Mutating a nanobody against the ParE toxin

The target is the ParE toxin of the parDE type II toxin-antitoxin system from Flavobacterium nitrogenifigens.

Target sequence: MNYKIIVSPIALTNIEEALEYYILKVSKKVALDFLNDYKKVYKALQINPFYQFHDTNYRYLPFKKFPYVAFFIVDELSKTVFLNAIFHTSQNPEKYPVR

Starting nanobody, numbered sequentially rather than by an antibody scheme: QVQLQESGGGLVQAGGSLTLSCAVSGLTSKLGAVGWFRQAPGKEREFVAAITWSDDSTYYTDSVKGRFTISRDNAKNTVFLQMNSLKPEDTAVYYCAASRVFIEERMYDPIFYAYWGQGTQVTVSS

A model of the two together, with the target as the first chain:
């Protein structure tokens, strides 16, 4: 019943850039907390990915503790989630969910 | 940005040895670590070993300590996994993986590795 997750090169880069930011500008502990928040999103998408559509062709799921949003497409036929991007909510707010 | 190519897999008798190689190319100056994972049929991918790019610190899962050695050749950007005293339970597809950011507490989890090779089969017969 679980969905397969395919993480795009763009989304992987987004995650790595966020990790670099928190390690350099905040702390290793906060970077680990970010990874835990990402893992929770990953697991949620595996179990039930049918979150609401945003103003784009993508569905979205905000991180719980960190100001990031995952954008993804669900292919029901292949039982696959294509995780396409993970954006910081302060970057171009017209592209991200409000509140 | 980083490409990984494994080689050196094959069939070997129990007690034997193999050396796996992972050729690392692309934007290698920003790597945090390169590691090896393995996946046996019907099982999930599991961590085997990792080496950090900055200081060559090495890490191993408990089941391979004392038998496997990870190392690298800085001049050729190649990571090696020397596997000695092989057992049938070491049979798996072995994957090379890389991450730009290394966090020791999360090194066992494959979701934190951004780059993967295609895998090389290792089969250990009794």
């Amino acid at each position: 019943m679980n969905y397969k997750i395919i993480v795009s090169p763009i989304a992987l880069t987004n995650i790595e850039e966020a990790l670099e930011y928190y390690i350099l500008k905040v702390s290793k502990k906060v970077a680990l907390d970010f990874l835990n928040d990402y893992k929770k999103v990953y697991k949620a998408l595996q179990i039930n990915p049918f979150y609401q559509f945003h103003d784009t062709n993508y569905r979205y799921l905000p991180f719980k503790k960190f100001p990031y949003v995952a954008f993804f497409i669900v292919d029901e036929l292949s039982k696959t989630v294509f995780l396409n991007a993970i954006f910081h909510t302060s970057q171009n707010p017209e592209k991200y969910p409000v509140r | 940005q980083v490409q990984l190519q494994e080689s050196g897999g094959g069939l070997v008798q129990a007690g034997g040895s193999l050396t796996l190689s992972c050729a690392v190319s692309g934007l290698t100056s920003k790597l945090g670590a390169v590691g090896w994972f393995r996946q046996a049929p019907g099982k999930e991918r599991e961590f085997v070993a990792a080496i950090t790019w900055s200081d060559d610190s090495t890490y191993y899962t408990d089941s391979v300590k004392g038998r496997f050695t990870i190392s690298r050749d800085n001049a050729k950007n190649t990571v090696f996994l020397q596997m000695n005293s092989l057992k049938p339970e070491d049979t798996a597809v072995y994957y090379c993986a890389a991450s730009r950011v290394f966090i020791e507490e999360r090194m066992y989890d494959p979701i934190f590795y951004a780059y993967w090779g295609q895998g090389t089969q290792v089969t250990v017969s009794s």

Every structure and every effect described here comes from a computational prediction, and none has been measured.

Introduce R100I and what you get is a decline in predicted binding. In the starting design, Arg100 of the binder's CDR3 loop lies against the target's Glu16, makes a backbone hydrogen bond to it, and forms salt bridges with Glu16 and Glu20. With isoleucine there, the nanobody cannot be placed on the target with confidence. A short, greasy side chain is probably a poor match for this acidic patch. The starting design remains the running best.

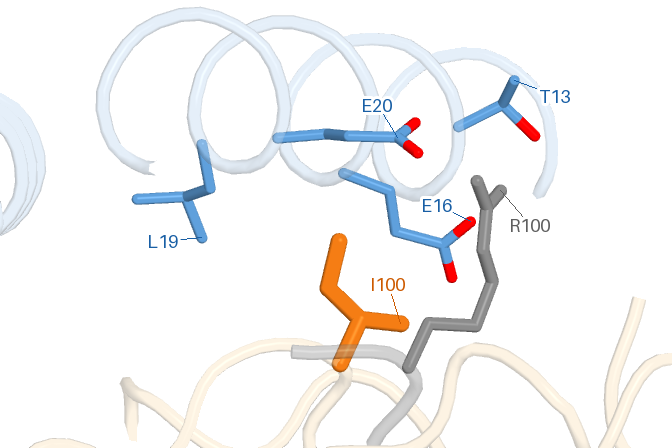
R100I beside the target's Thr13, Glu16, Leu19 and Glu20, with the old side chain in gray, the new one in orange and target residues in blue. Dashes in these pictures mark polar contacts in a single prediction; a bond that most other predictions lack is treated as absent in the text.

Y115G leaves the nanobody about as good a binder in the prediction. Tyr115, at the end of CDR3, only grazes the target's Glu16, and glycine makes no consistent contact at all. In this design the ring seems to contribute little, which would explain why so much side chain can go without a clear cost. The mutation is not kept.

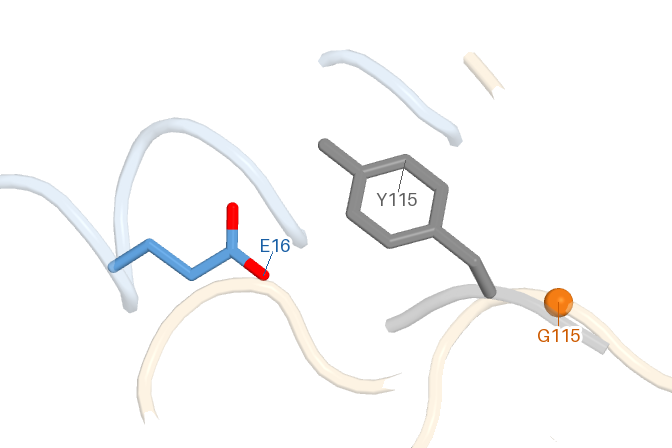
Y115G, shown with the target's Glu16.

For the A114G variant, the predicted affinity improves greatly. Ala114 in CDR3 rests against the target's Leu12, whereas glycine hardly reaches it. The gains appear nearby: the binder's Tyr115 now settles onto Leu12 and its Ile111 picks up the target's Tyr38, although its Arg100 loses the backbone hydrogen bond to Glu16. Glycine takes up less room and allows more backbone shapes than alanine, so it may let larger neighbors fit more closely. This variant becomes the running best.

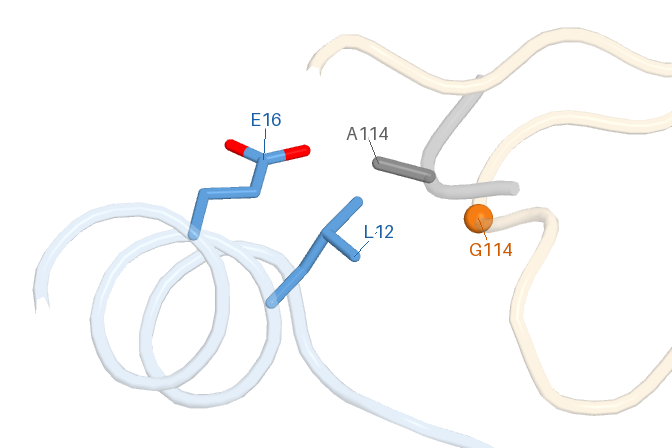
A114G, shown with the target's Leu12 and Glu16.

According to the prediction, the F112V variant binds the target worse than the running best. Phe112 in CDR3 spreads across the target's Leu35, Tyr38 and Lys39, while valine touches only Leu35. Valine is still hydrophobic, but it appears too small to cover the surface that the ring does. Phe112 stays.

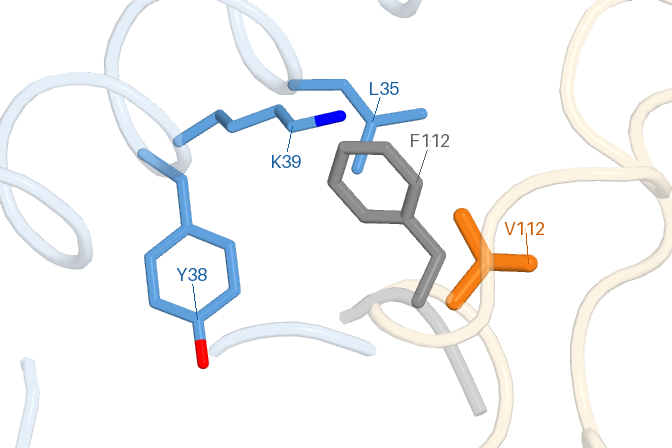
F112V next to Leu35, Tyr38 and Lys39 of the target.

If F112I is engineered into the binder instead, the target is expected to find it a looser partner. Isoleucine is one carbon larger than valine, yet it too holds on to the target's Leu35 and loses Tyr38 and Lys39. Together these steps suggest that the site needs the reach and broad face of an aromatic ring, which a compact branched chain cannot supply. The running best is unchanged.

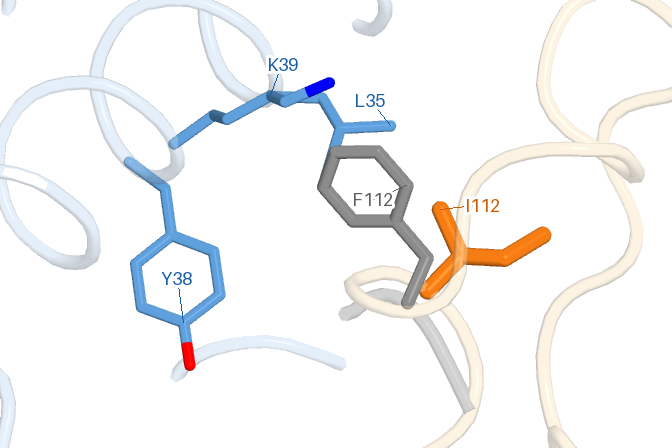
F112I next to Leu35, Tyr38 and Lys39 of the target.

With R106H applied, modelled binding to the target is reduced. Arg106 in CDR3 lies along the target's Leu32 and Leu35 and hydrogen bonds to Asn36. Histidine keeps the leucine contacts but loses the hydrogen bond, and a new contact between the binder's Ile103 and Leu35 does not make up the difference. The shorter, stiffer side chain probably cannot bring a donor to Asn36. The mutation is dropped.

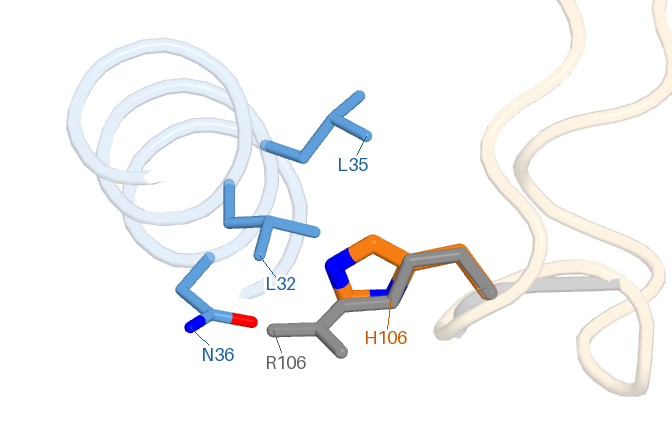
R106H with target residues Leu32, Leu35 and Asn36.

Introduce I103T and the result is a steep decline in predicted binding. Ile103 in CDR3 nestles against the target's Ile23 and Leu32, and with threonine no reliable bound arrangement emerges. Threonine is branched like isoleucine, but it is smaller and carries a hydroxyl, so it likely covers less of this nonpolar patch while being more costly to bury. It is not carried forward.

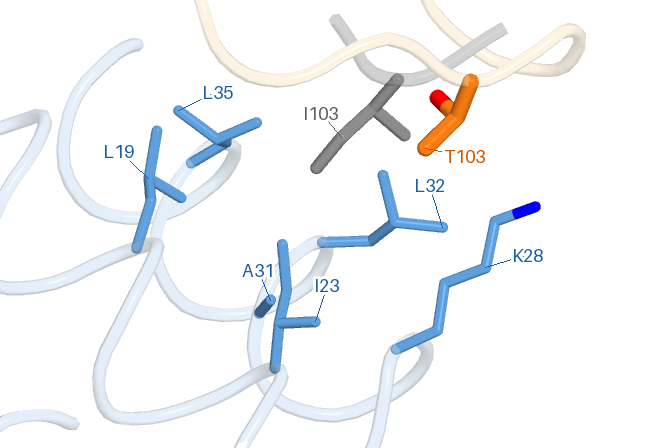
I103T among the target's Leu19, Ile23, Lys28, Ala31, Leu32 and Leu35.

I103A leaves the nanobody a much weaker binder, as computed. Alanine trims the side chain that meets the target's Ile23 and Leu32 down to a methyl group, and again the complex is too uncertain for its contacts to be read. Since alanine adds no polar group, lost hydrophobic bulk is the simplest explanation covering both this step and the threonine result. The running best stands.

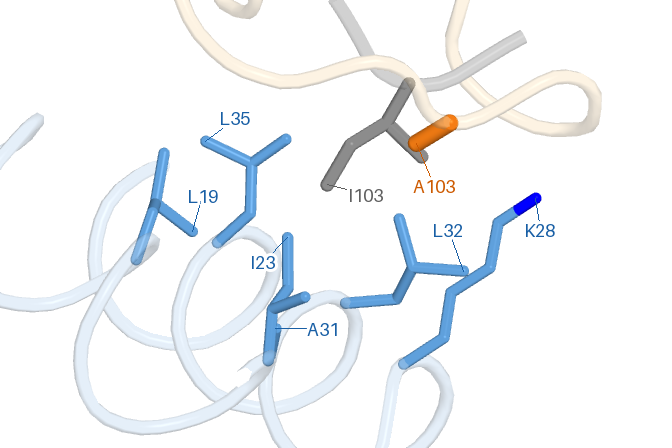
I103A among the target's Leu19, Ile23, Lys28, Ala31, Leu32 and Leu35.

For the E105D variant, the predicted affinity falls sharply. Glu105 in CDR3 forms a salt bridge with the target's Lys28 and leans on Leu32. Aspartate has the same charge on a chain one methylene shorter, yet the variant has no dependable placement on the target. Length may be what lets glutamate reach the lysine while also touching the leucine. Glu105 is retained.

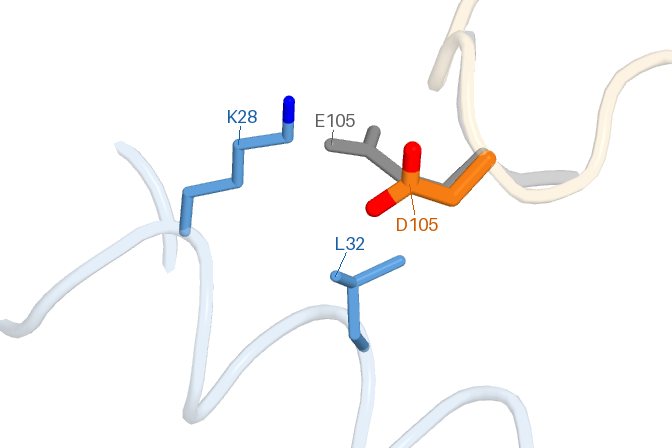
E105D beside the target's Lys28 and Leu32.

According to the prediction, the E105D+I111A variant binds far worse than the running best. Besides shortening the partner of the target's Lys28, this step cuts back Ile111, the CDR3 residue that sits against the target's Tyr38, Lys39 and Tyr42. The resulting complex is not well defined. Because E105D is already very damaging alone, the pair says little about what alanine does at position 111. Neither mutation is kept.

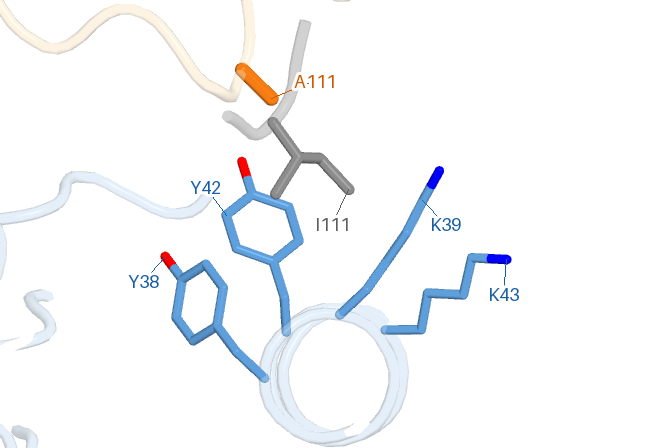
I111A, from E105D+I111A, with the target's Tyr38, Lys39, Tyr42 and Lys43.

If I111W+Y115H is built into the binder, the target is predicted to find it a far looser partner. In the running best, the binder's Ile111 meets the target's Tyr38, Lys39 and Tyr42, and its Tyr115 covers the target's Leu12. The variant gives no trustworthy structure to compare. A much bulkier residue at 111, a smaller and more polar ring at 115, or both could be responsible, and this step cannot separate them. Both are set aside.

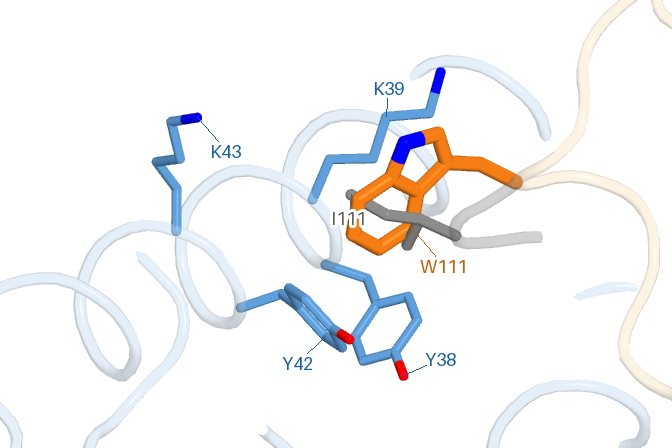
I111W, from I111W+Y115H, with the target's Tyr38, Lys39, Tyr42 and Lys43.

With I111L applied, computed binding is greatly reduced. Leucine touches the target's Tyr38, Lys39 and Tyr42 just as isoleucine does, so the contacts do not explain the loss. The two residues differ only in where they branch, and one possibility is that isoleucine's branch next to the backbone gives a closer fit or steadies the loop. Ile111 stays.

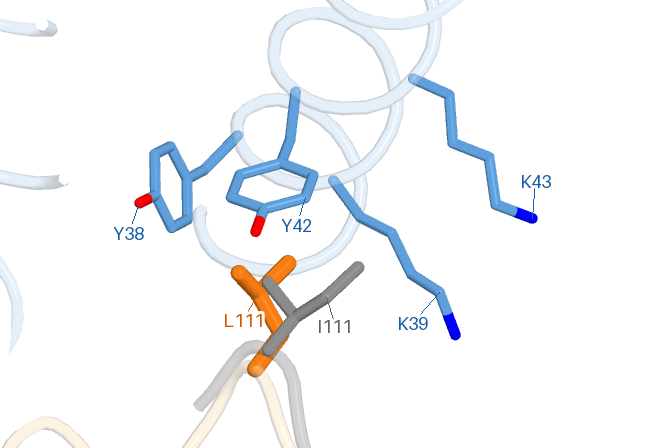
I111L facing Tyr38, Lys39, Tyr42 and Lys43 of the target.

Introduce G114S and you get a large drop in predicted binding. Where the binder's Gly114 only brushes the target's Leu12, serine presses against it and adds a hydrogen bond to the target's Glu16. Meanwhile the binder's Tyr115 loses its hold on Leu12, a contact that is also missing with alanine at 114. Even a small side chain here seems to keep the tyrosine away, and the new hydrogen bond does not compensate. Glycine remains.

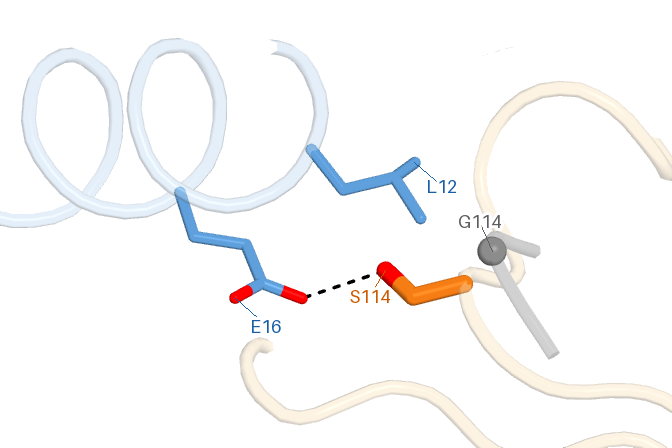
G114S, shown with the target's Leu12 and Glu16.

R106K makes the nanobody a stronger binder in the prediction. Like arginine, lysine lies across the target's Leu32 and Leu35 and hydrogen bonds to Asn36, so the contacts alone do not account for the gain. Both offer a long, flexible stem ending in a positively charged donor, which histidine lacks, and lysine's smaller tip may simply fit more easily. R106K joins A114G in the running best.

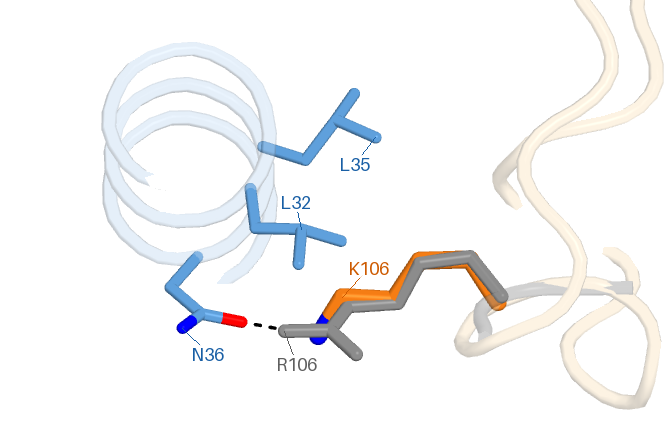
R106K with target residues Leu32, Leu35 and Asn36.

For the I111M variant, the modelled affinity declines steeply. Methionine still reaches the target's Tyr38, Lys39 and Tyr42, but the binder's neighboring Phe112 loses contact with Tyr38. An unbranched, flexible chain may support this part of CDR3 less well. As with leucine, similar size and greasiness are apparently no substitute for isoleucine's shape, and the mutation is discarded.

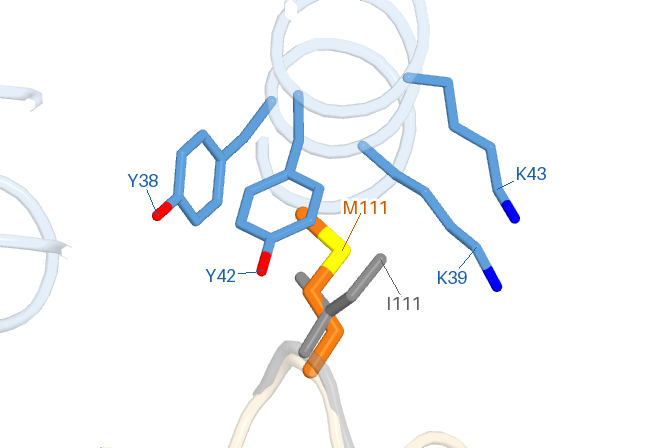
I111M facing Tyr38, Lys39, Tyr42 and Lys43 of the target.

According to the prediction, the I103L variant binds the target better than the running best. The binder's Ile103 touches the target's Ile23 and Leu32, while leucine keeps Leu32 and trades Ile23 for Lys28. Leucine preserves the hydrophobic bulk that threonine and alanine give up. Its branch, farther from the backbone, may sit well against the carbon stem of Lys28, the same lysine that pairs with the binder's Glu105. I103L is carried forward.

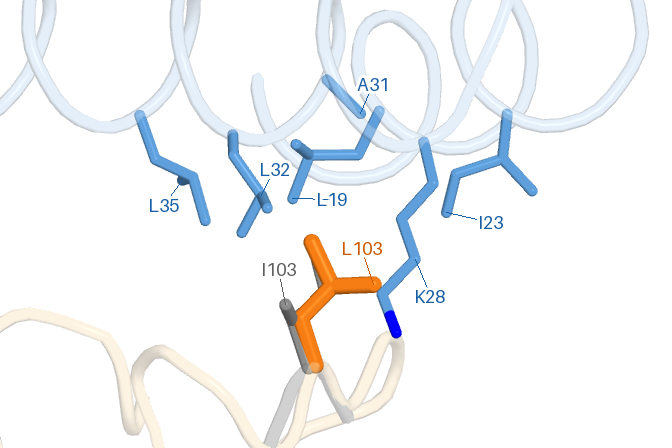
I103L among the target's Leu19, Ile23, Lys28, Ala31, Leu32 and Leu35.

If G114D is engineered into this design, the target is expected to find it a much looser partner. The binder's Gly114 makes only glancing contact with the target's Leu12, and with aspartate the prediction no longer settles on a convincing complex. This fits the alanine and serine results, which suggest there is little room for a side chain. A negative charge near the target's Glu16 could add to the trouble. Gly114 is kept.

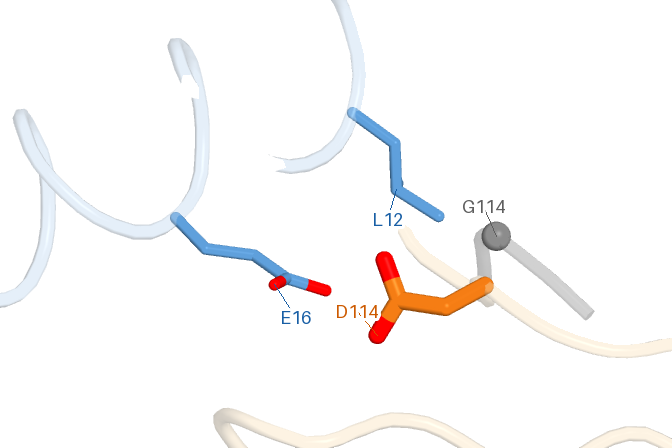
G114D, shown with the target's Leu12 and Glu16.

With S57T+S99V applied, predicted binding is enhanced. Position 57 is in the binder's CDR2 and position 99 is near the start of CDR3. Neither makes lasting contact with the target before or after, so contacts offer no explanation. Both new residues branch next to the backbone and might steady the loops, but that is conjecture, and neither mutation can be credited alone. The pair enters the running best.

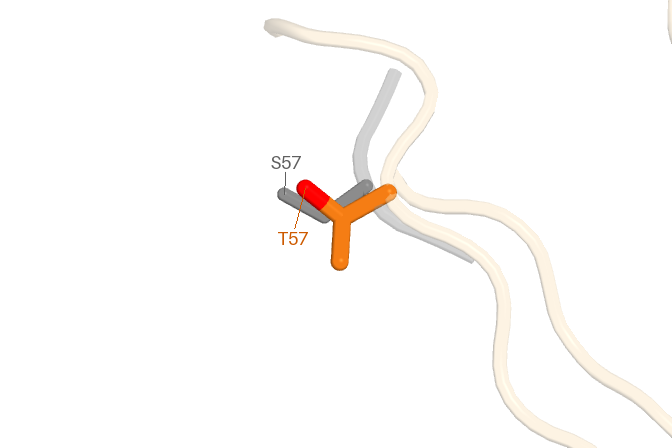
S57T, from S57T+S99V, with no target residue close enough to be drawn.

Introduce I111W on its own and what you get is a decline in predicted binding. In the running best, Ile111 touches the target's Tyr38, Lys39, Tyr42 and Lys43. Tryptophan gains Leu35 and gives up Lys43, and its neighbors on the binder suffer: Asp109 no longer rests against Lys39, and Phe112 loses both Tyr38 and Lys39. The large ring appears to take its place at their expense. The mutation is not kept.

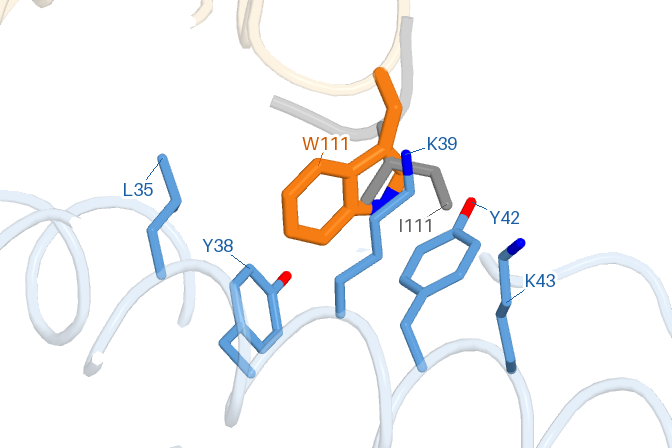
I111W with the target's Leu35, Tyr38, Lys39, Tyr42 and Lys43.

The best design overall carries S57T+S99V+I103L+R106K+A114G. It is predicted to bind far better than the starting nanobody, and its interface is modelled with confidence.

Final sequence: QVQLQESGGGLVQAGGSLTLSCAVSGLTSKLGAVGWFRQAPGKEREFVAAITWSDDTTYYTDSVKGRFTISRDNAKNTVFLQMNSLKPEDTAVYYCAAVRVFLEEKMYDPIFYGYWGQGTQVTVSS

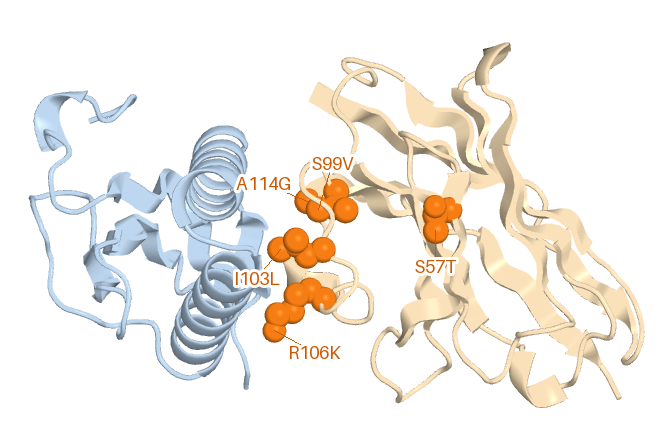
The whole final complex, with the target in pale blue, the binder in pale orange and the side chains that differ from the start as orange spheres.

For this target, the predictions favor a CDR3 that lays well-fitted hydrophobic side chains across the ParE helices, with charged partners beside them. Binder position 103 does best with a large aliphatic residue, leucine ahead of isoleucine, against the target's Lys28 and Leu32. Position 111 favors isoleucine specifically, against the target's Tyr38, Lys39, Tyr42 and Lys43, and position 112 favors phenylalanine, spanning the target's Leu35, Tyr38 and Lys39. The binder's Val101 also sits against the target's Glu16, Leu19 and Glu20, though no step tests it.

Among the polar positions, the predictions favor reach: glutamate at 105 for the salt bridge to the target's Lys28, and lysine at 106 to cross the target's Leu32 and Leu35 and hydrogen bond to Asn36. Arginine is preferred to isoleucine at 100, beside the target's Glu16, although its starting salt bridges are absent from the final model. The binder's Asp109, also untested, pairs with the target's Lys39. At 114 the preference is for glycine, apparently so that the binder's Tyr115 can rest on the target's Leu12. Away from the contact surface, the binder's Thr57 and Val99 are favored as a pair.

The changes to avoid, by these predictions, are adding a side chain at 114, shrinking 103 or 112, shortening 105, putting histidine at 106, and replacing Ile111 even with a close relative. Chemical similarity is an unreliable guide on this surface, where the same swap of isoleucine for leucine improves predicted binding at 103 and greatly weakens it at 111.